Researcher: The target is a transporter from Clostridium, with this sequence: MGNLISPSPISAPPNSIPSKSRGYNNIDLTGVNINGNALKGLMFKPIYMWLRDGTEFWCWISYIFSPHLGGFMWDGFRWINFEVDLRKIDVYSD

The starting antibody Fv, numbered sequentially along each chain, is: VH: QVQLVQSGAEVKKPGSSVKVSCKASGYAFIENARSWVRQAPGQGLEWMGRIAKSEGDTNYAQKFQGRVTITADKSTSTAYMELSSLRSEDTAVYYCARFSSIITIDDNPDYWGQGTTVTVSS VL: QSVLTQPPSASGTPGQRVTISCSGSSSNMGRYEINWYQQLPGTAPKLLIYDNNKRPRGVPDRFSGSKSGTSASLAISGLQSEDEADYYCAADDGGGYFGVFGGGIKLTVL

Here is the predicted structure of the unmutated complex.
Amino acid sequence: MGNLISPSPISAPPNSIPSKSRGYNNIDLTGVNINGNALKGLMFKPIYMWLRDGTEFWCWISYIFSPHLGGFMWDGFRWINFEVDLRKIDVYSD
Amino acid sequence: QVQLVQSGAEVKKPGSSVKVSCKASGYAFIENARSWVRQAPGQGLEWMGRIAKSEGDTNYAQKFQGRVTITADKSTSTAYMELSSLRSEDTAVYYCARFSSIITIDDNPDYWGQGTTVTVSS
Amino acid sequence: QSVLTQPPSASGTPGQRVTISCSGSSSNMGRYEINWYQQLPGTAPKLLIYDNNKRPRGVPDRFSGSKSGTSASLAISGLQSEDEADYYCAADDGGGYFGVFGGGIKLTVL
């Protein structure tokens, strides 16, 4: 338990930011339970994320443990650890 | 570390406008939303609104709808709050803040400016 | 109107454990996580507790938070004179907007 090694990001994220209009809406905030199933297929690779508070960033999902997900986010210079509540996610794109 | 530095105190007459600036320094929080909260003397905290990084979308508290305008200048990492048609009850300390939905081990989710005192008197 | 209700004041003596309450409704507190802010006189608010019970780096572990249903509590153990401040609860509205603050509670350390 805890001896497993998860994949980690080894290079900077893509230079171009995906279009928000072509991303996936996080629909569970309107009354459908979000359990992270759609996001499980996007783990362990760079994805772009837009939060409802207007924040956006490249991230690398290492775990989904409802109601949270976490892993690494790009701060502009390096990958740093992060966690976010699934309900705060607006749109995501691969 | 992130710092939010606000413009200095202002004294205004009723009916005028005030524009308060909030400059971010440190790590790239120019990409994050910026919020405004005010506090009248002896009163509690009152959320006014925010501007999102994406497309510059704004969201205002209903009380301030029509009187408040929040803008941002990405090139200077500065957000602005303008409140028009000032009244004496607008006398308050105005704070800018960054409320983060993201939790990092090395980062505080919230950063607050030092506050800007706006006094509205004839 | 969404309102978070706090008593206007509380007091304690050094070393005591005090509990500060915050109550709301199913539409604000029942659905959203609760943050707590400390405000010393003449200063900006400081985040003390987020997501109901998590402490930011630098906040002593004698501060703890909890939430059950429409009620939230901030507990301060080992009360110290520097804990004399105003304390606010706030509901995160699910989008990172803090549109709902409690009225604040003045804590006096006797």
């Amino acid at each position: 338990m805890g001896n497993l090694i998860s994949p980690s990001p080894i290079s900077a994220p893509p230079n171009s930011i995906p279009s928000k209009s072509r991303g996936y809406n996080n629909i569970d905030l309107t009354g459908v339970n979000i359990n992270g199933n759609a996001l499980k297929g996007l783990m362990f690779k760079p994805i772009y994320m837009w939060l409802r508070d207007g924040t956006e960033f490249w991230c690398w999902i290492s775990y989904i443990f409802s109601p949270h997900l976490g892993g690494f986010m790009w701060d502009g210079f390096r990958w740093i650890n992060f966690e976010v509540d699934l309900r705060k996610i607006d749109v995501y794109s691969d | 570390q992130v710092q939010l530095v606000q413009s200095g105190a202002e004294v205004k007459k009723p009916g005028s406008s005030v524009k308060v600036s909030c400059k971010a320094s440190g790590y790239a929080f120019i990409e994050n939303a910026r919020s405004w909260v005010r506090q009248a003397p002896g009163q509690g905290l009152e959320w006014m609104g925010r501007i999102a990084k994406s497309e510059g979308d704004t969201n205002y508290a209903q009380k301030f709808q029509g009187r408040v305008t929040i803008t941002a200048d990405k090139s200077t990492s500065t957000a602005y709050m303008e409140l028009s048609s000032l009244r004496s009850e607008d006398t308050a300390v105005y704070y800018c803040a960054r409320f983060s939905s993201i939790i990092t081990i090395d980062d505080n989710p919230d950063y607050w400016g030092q506050g800007t005192t706006v006094t509205v008197s004839s | 109107q969404s309102v978070l209700t706090q008593p206007p004041s509380a007091s304690g003596t050094p070393g005591q454990r005090v509990t500060i309450s915050c109550s709301g409704s199913s539409s604000n507190m029942g659905r959203y996580e609760i943050n707590w802010y400390q405000q010393l006189p003449g200063t900006a608010p400081k985040l003390l507790i987020y997501d109901n019970n998590k402490r930011p780096r630098g906040v002593p572990d004698r501060f703890s938070g909890s939430k059950s249903g429409t009620s939230a509590s901030l507990a301060i153990s080992g009360l110290q004179s520097e804990d004399e401040a105003d304390y606010y609860c706030a509901a995160d509205d699910g989008g990172g907007y803090f549109g709902v603050f409690g009225g604040g509670i003045k804590l006096t350390v006797l």

Modeller: All structures and binding changes here are computational predictions, not experimental observations.

Researcher: Is the mutant with heavy-chain S101L and light-chain G94L a stronger binder?

Modeller: No, it is predicted to bind about as well. Heavy-chain S101 hydrogen-bonds to target D53 and rests against K88. Leucine gives up that bond and packs against target L51, D53 and K88. Light-chain L94 meets target R87 and K88, where glycine made only glancing contact. The extra packing brings no clear advantage, so the starting design remains the current lead.

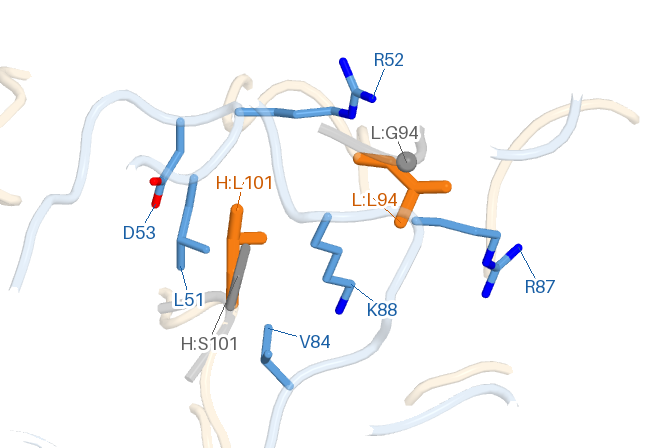
Heavy-chain S101L and light-chain G94L, with old side chains gray, new ones orange, and target residues including L51, D53, R87 and K88 blue. Here and below, any dashes link polar atoms that lie close in one sampled model; the discussion ignores those that don't recur across predictions.

Researcher: Do heavy-chain I103N and T104Y strengthen or weaken the complex?

Modeller: Neither, by prediction. Heavy-chain 103 keeps its packing and backbone-to-backbone hydrogen bond with target E83, a bond that needs no particular side chain. Heavy-chain 104 switches from target F82 to M73. Elsewhere, a hydrogen bond to target E56 appears and one to D53 disappears.

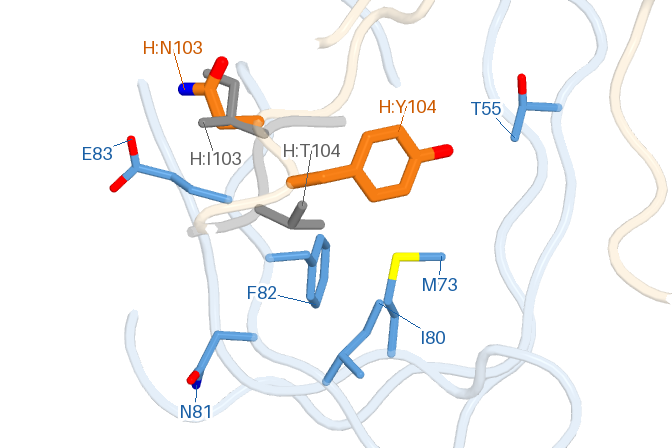
Heavy-chain I103N and T104Y near target M73, F82 and E83.

Researcher: Rate heavy-chain N32L for its effect on binding.

Modeller: Most likely neutral, the model says. Neither side chain holds a steady contact with the target, though heavy-chain I30 now reaches target M73.

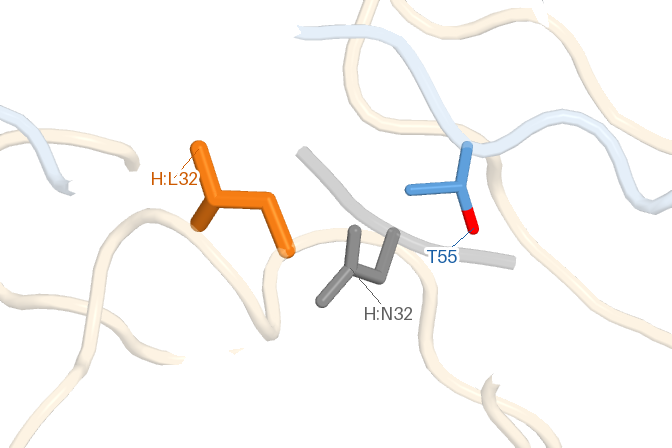
Heavy-chain N32L with target T55.

Researcher: Gain, loss or no change from heavy-chain S54V?

Modeller: No predicted change. Serine only grazes target W50 and E56, while valine sits against E56. A nonpolar group probably has little to offer that acidic residue.

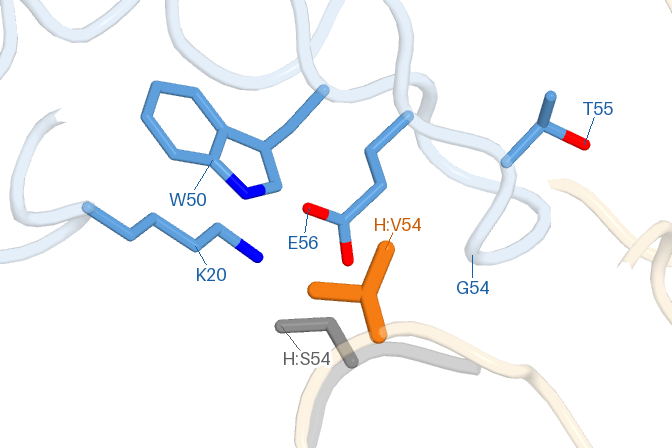
Heavy-chain S54V near target W50 and E56.

Researcher: Do heavy-chain T104L and light-chain Y97D impair binding?

Modeller: No, predicted binding stays intact. Leucine lies against target F82 just as threonine does, and the light-chain aspartate gives up only a faint contact with target D53.

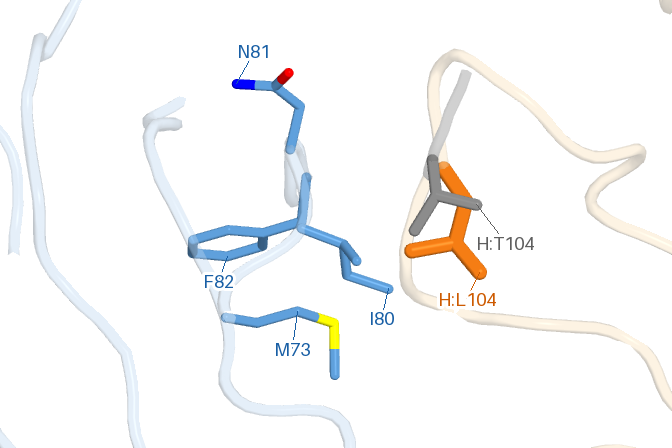
Heavy-chain T104L among target M73, I80, N81 and F82.

Researcher: Is the mutant with heavy-chain I105T and light-chain K54Y a stronger binder?

Modeller: Yes, it is predicted to be stronger. Threonine keeps isoleucine's contact with target N81, and its smaller, polar side chain may suit that amide better. Light-chain K54 brushes target H68, whereas the tyrosine has no stable partner. Heavy-chain N32 also gains packing with target T55. These contacts don't clearly explain the improvement, and neither replacement can take sole credit. Both enter the current lead.

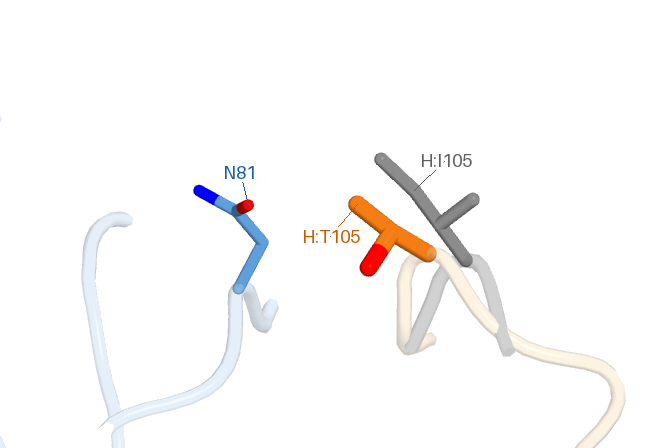
Heavy-chain I105T beside target N81.

Researcher: Do heavy-chain I103N and light-chain Y97H strengthen or weaken that complex?

Modeller: They do neither in the model. Asparagine loses the packing against target E83 but keeps the backbone hydrogen bond. In the current lead, light-chain Y97 leans on target R52 and D53, and histidine lets go of both. The lost packing therefore seems dispensable.

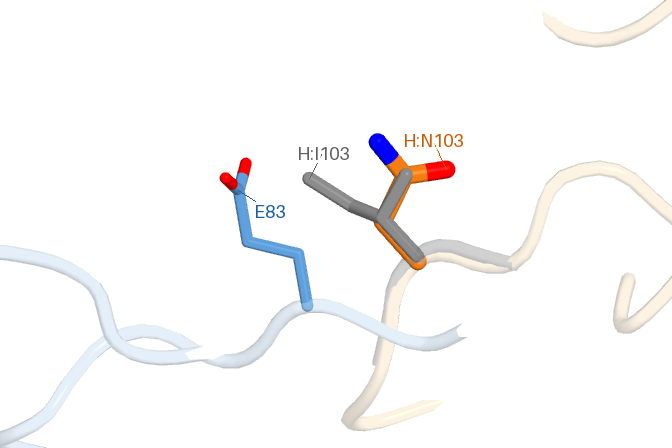
Heavy-chain I103N beside target E83.

Researcher: How would you rate heavy-chain S54Y with light-chain Y97K?

Modeller: Probably neutral, going by the prediction. The heavy-chain tyrosine loses serine's hydrogen bonds to target E56, and the light-chain lysine trades packing with target R52 and D53 for a light touch on R52. Contacts with target G54 and T55 also go. A new salt bridge from heavy-chain K53 to target E56 may help compensate.

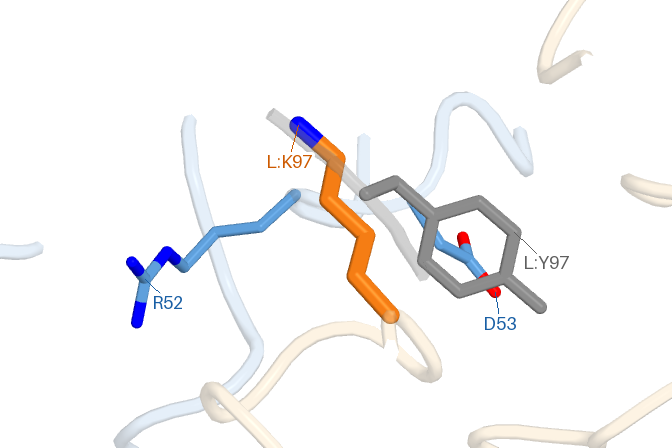
Light-chain Y97K with target R52 and D53.

Researcher: Gain, loss or no change from light-chain G94L alone?

Modeller: No change is expected. Glycine has no lasting contact, while leucine reaches target R87 and K88. Meanwhile the heavy chain loses contacts with target G54 and T55, including a backbone hydrogen bond, which may cancel any benefit.

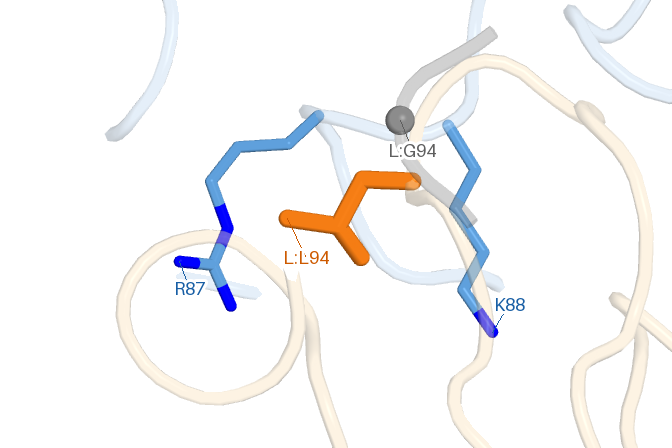
Light-chain G94L near target R87 and K88, with the old binder laid onto the new pose.

Researcher: Does heavy-chain T105P impair binding?

Modeller: No, it improves predicted binding and joins the current lead. Both residues pack against target N81, so the contacts don't account for the difference. Proline restricts the backbone and may hold CDR-H3 in a shape that fits the target. That reason is an inference, but the gain belongs to this single replacement.

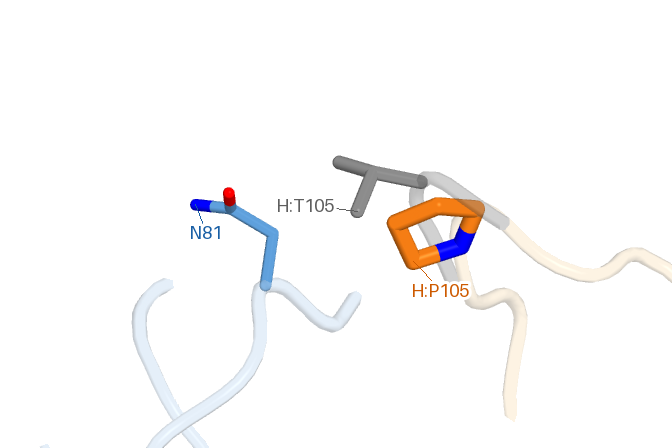
Heavy-chain T105P beside target N81.

Researcher: Is the mutant with heavy-chain R50K and S101P a stronger binder?

Modeller: No, its computed binding is about the same. Lysine, like the arginine, only skims target D53. Proline loses serine's hydrogen bonds to D53 but packs against target L51, D53 and K88. The pose shifts, forming hydrogen bonds to target T55 and H68 while those from heavy-chain S54 to target E56 break.

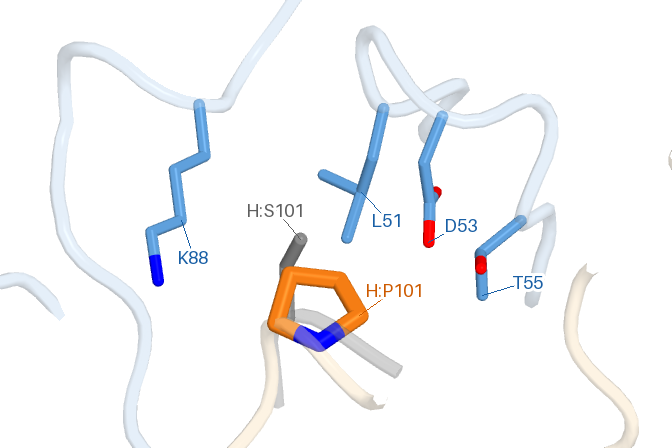
Heavy-chain S101P among target L51, D53, T55 and K88.

Researcher: Do heavy-chain S54Y and S101L strengthen or weaken the complex?

Modeller: Neither, as modelled. Tyrosine drops the hydrogen bonds to target W50 and E56, while heavy-chain K53 again forms a salt bridge with E56. Leucine exchanges the bonds to target D53 for packing with L51, D53 and K88. Packing can apparently stand in for hydrogen bonding at heavy-chain 101.

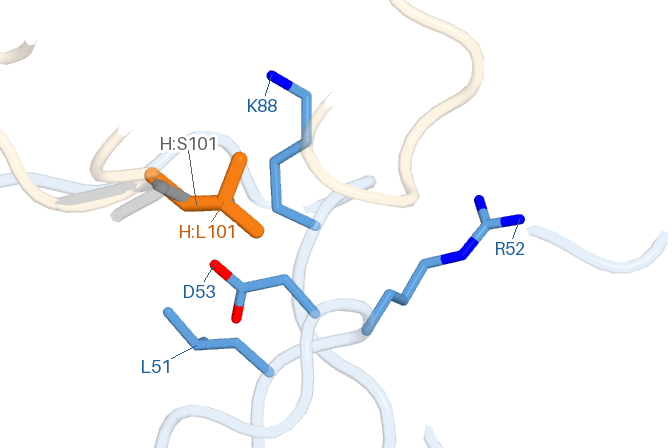
Heavy-chain S101L among target L51, R52, D53 and K88.

Researcher: Rate heavy-chain A52Y together with heavy-chain S101G.

Modeller: Most likely harmful to predicted binding. Alanine hardly reaches target G54, whereas tyrosine presses on both D53 and G54. Glycine loses serine's hydrogen bonds to target D53 and its packing with K88, leaving only faint contacts. The ring may fit poorly, or glycine may leave a gap and loosen the loop, but this pair can't separate those causes. Neither replacement is kept.

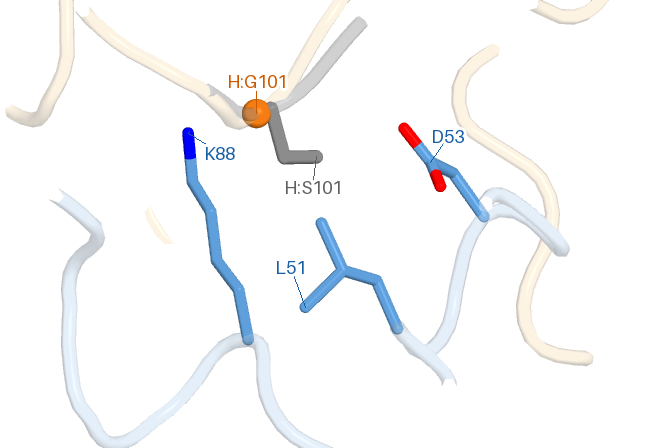
Heavy-chain S101G with target L51, D53 and K88.

Researcher: Gain, loss or no change from light-chain R31G?

Modeller: No change in the prediction. The hydrogen bond from this residue's backbone to target R87 disappears, along with some heavy-chain contacts. Light-chain D92 gains a salt bridge with target K88, and light-chain Y54 settles against target H68, perhaps making up the difference.

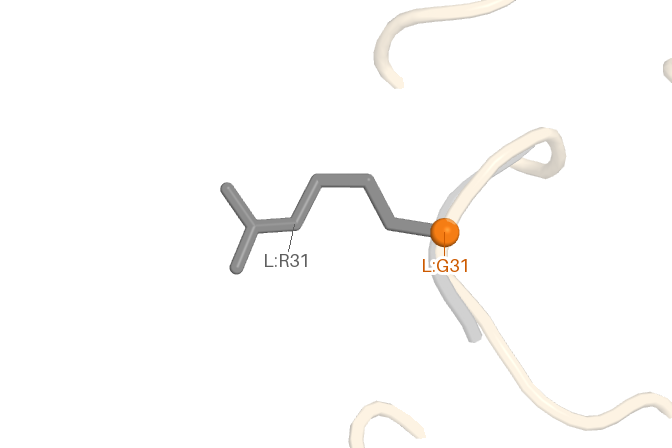
Light-chain R31G, with the old binder laid onto the new pose.

Researcher: Do heavy-chain A52L and E55K impair binding?

Modeller: No, modelled binding improves. Leucine turns alanine's marginal contact with target G54 into steady packing. The glutamate only grazes target K20, while lysine forms a salt bridge with target E56, so the charge reversal plausibly suits this acidic spot.

The pose also shifts. Heavy-chain R50 hydrogen-bonds to the backbone of target D53, heavy-chain I30 meets target M73, and light-chain Y32 meets target R52, while some older contacts with target G54 and E56 go. The replacements can't be credited separately, and both pass into the current lead.

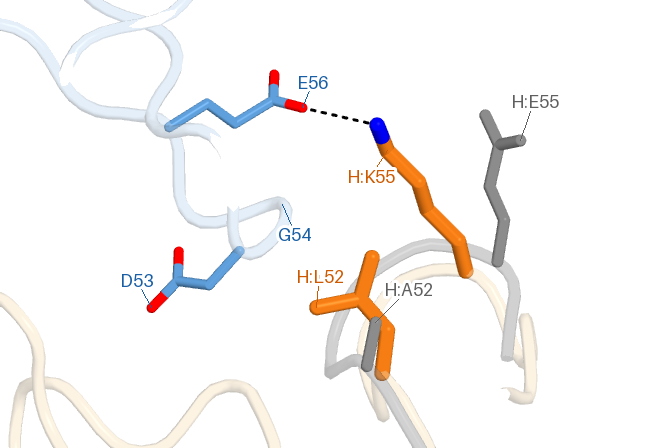
Heavy-chain A52L and E55K near target D53, G54 and E56, with the old binder laid onto the new pose.

Researcher: Is the mutant with heavy-chain R50H and L52F a stronger binder?

Modeller: No, it is predicted to be weaker. Histidine loses arginine's hydrogen bond to the backbone of target D53, and phenylalanine lies on D53 instead of G54. The light chain also loses its packing and salt bridge with target R52. Either replacement could be responsible, although an aromatic ring at heavy-chain 52 again accompanies a decline. The current lead stands.

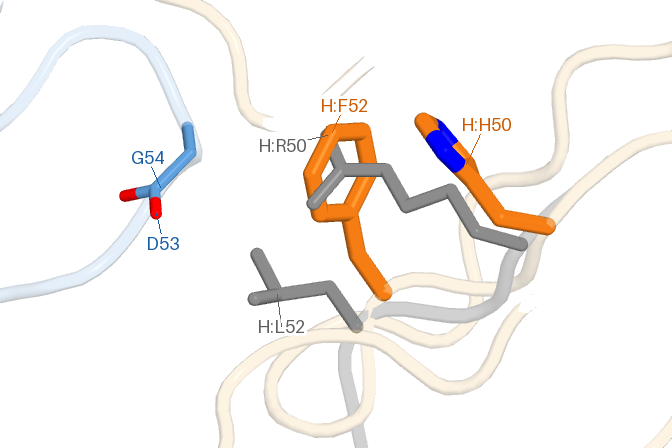
Heavy-chain R50H and L52F near target D53 and G54.

Researcher: Which design is best overall?

Modeller: The one carrying heavy-chain A52L, E55K and I105P, the last by way of threonine, plus light-chain K54Y. It is predicted to bind far better than the starting design, with moderate confidence in its interface.

Its sequence is: VH: QVQLVQSGAEVKKPGSSVKVSCKASGYAFIENARSWVRQAPGQGLEWMGRILKSKGDTNYAQKFQGRVTITADKSTSTAYMELSSLRSEDTAVYYCARFSSIITPDDNPDYWGQGTTVTVSS VL: QSVLTQPPSASGTPGQRVTISCSGSSSNMGRYEINWYQQLPGTAPKLLIYDNNYRPRGVPDRFSGSKSGTSASLAISGLQSEDEADYYCAADDGGGYFGVFGGGIKLTVL

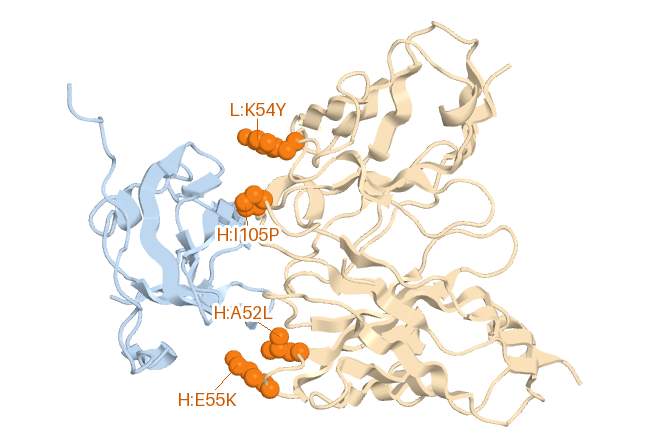
The whole final complex, with the target pale blue, the binder pale orange, and side chains that differ from the start as orange spheres.

Researcher: What does this target want from a binder?

Modeller: The predictions favor a CDR-H3 anchored on the target's strands. Heavy-chain I102, never replaced, covers a hydrophobic patch of target L51, F57, M73 and F82. Heavy-chain 103 pairs its backbone with target E83 as either isoleucine or asparagine, and heavy-chain 104 accepts threonine, leucine or tyrosine. Proline does best at heavy-chain 105, beside target N81. Heavy-chain 101 appears to need a side chain that engages target D53 and K88, as serine, leucine and proline all do.

In CDR-H2, the favored combination is heavy-chain L52 against target G54 and a positive heavy-chain K55 facing target E56, with heavy-chain R50 reaching the backbone of target D53. Acidic light-chain E33, D51 and D92, also never varied, pair with target R87, K88 and R52 respectively, and light-chain Y54 rests on target H68.

The predictions argue against aromatic rings at heavy-chain 52, glycine at heavy-chain 101 and histidine at heavy-chain 50, though each warning comes from paired replacements. Added bulk at heavy-chain 54 or light-chain 94 brings no computed gain, even when it makes new contacts.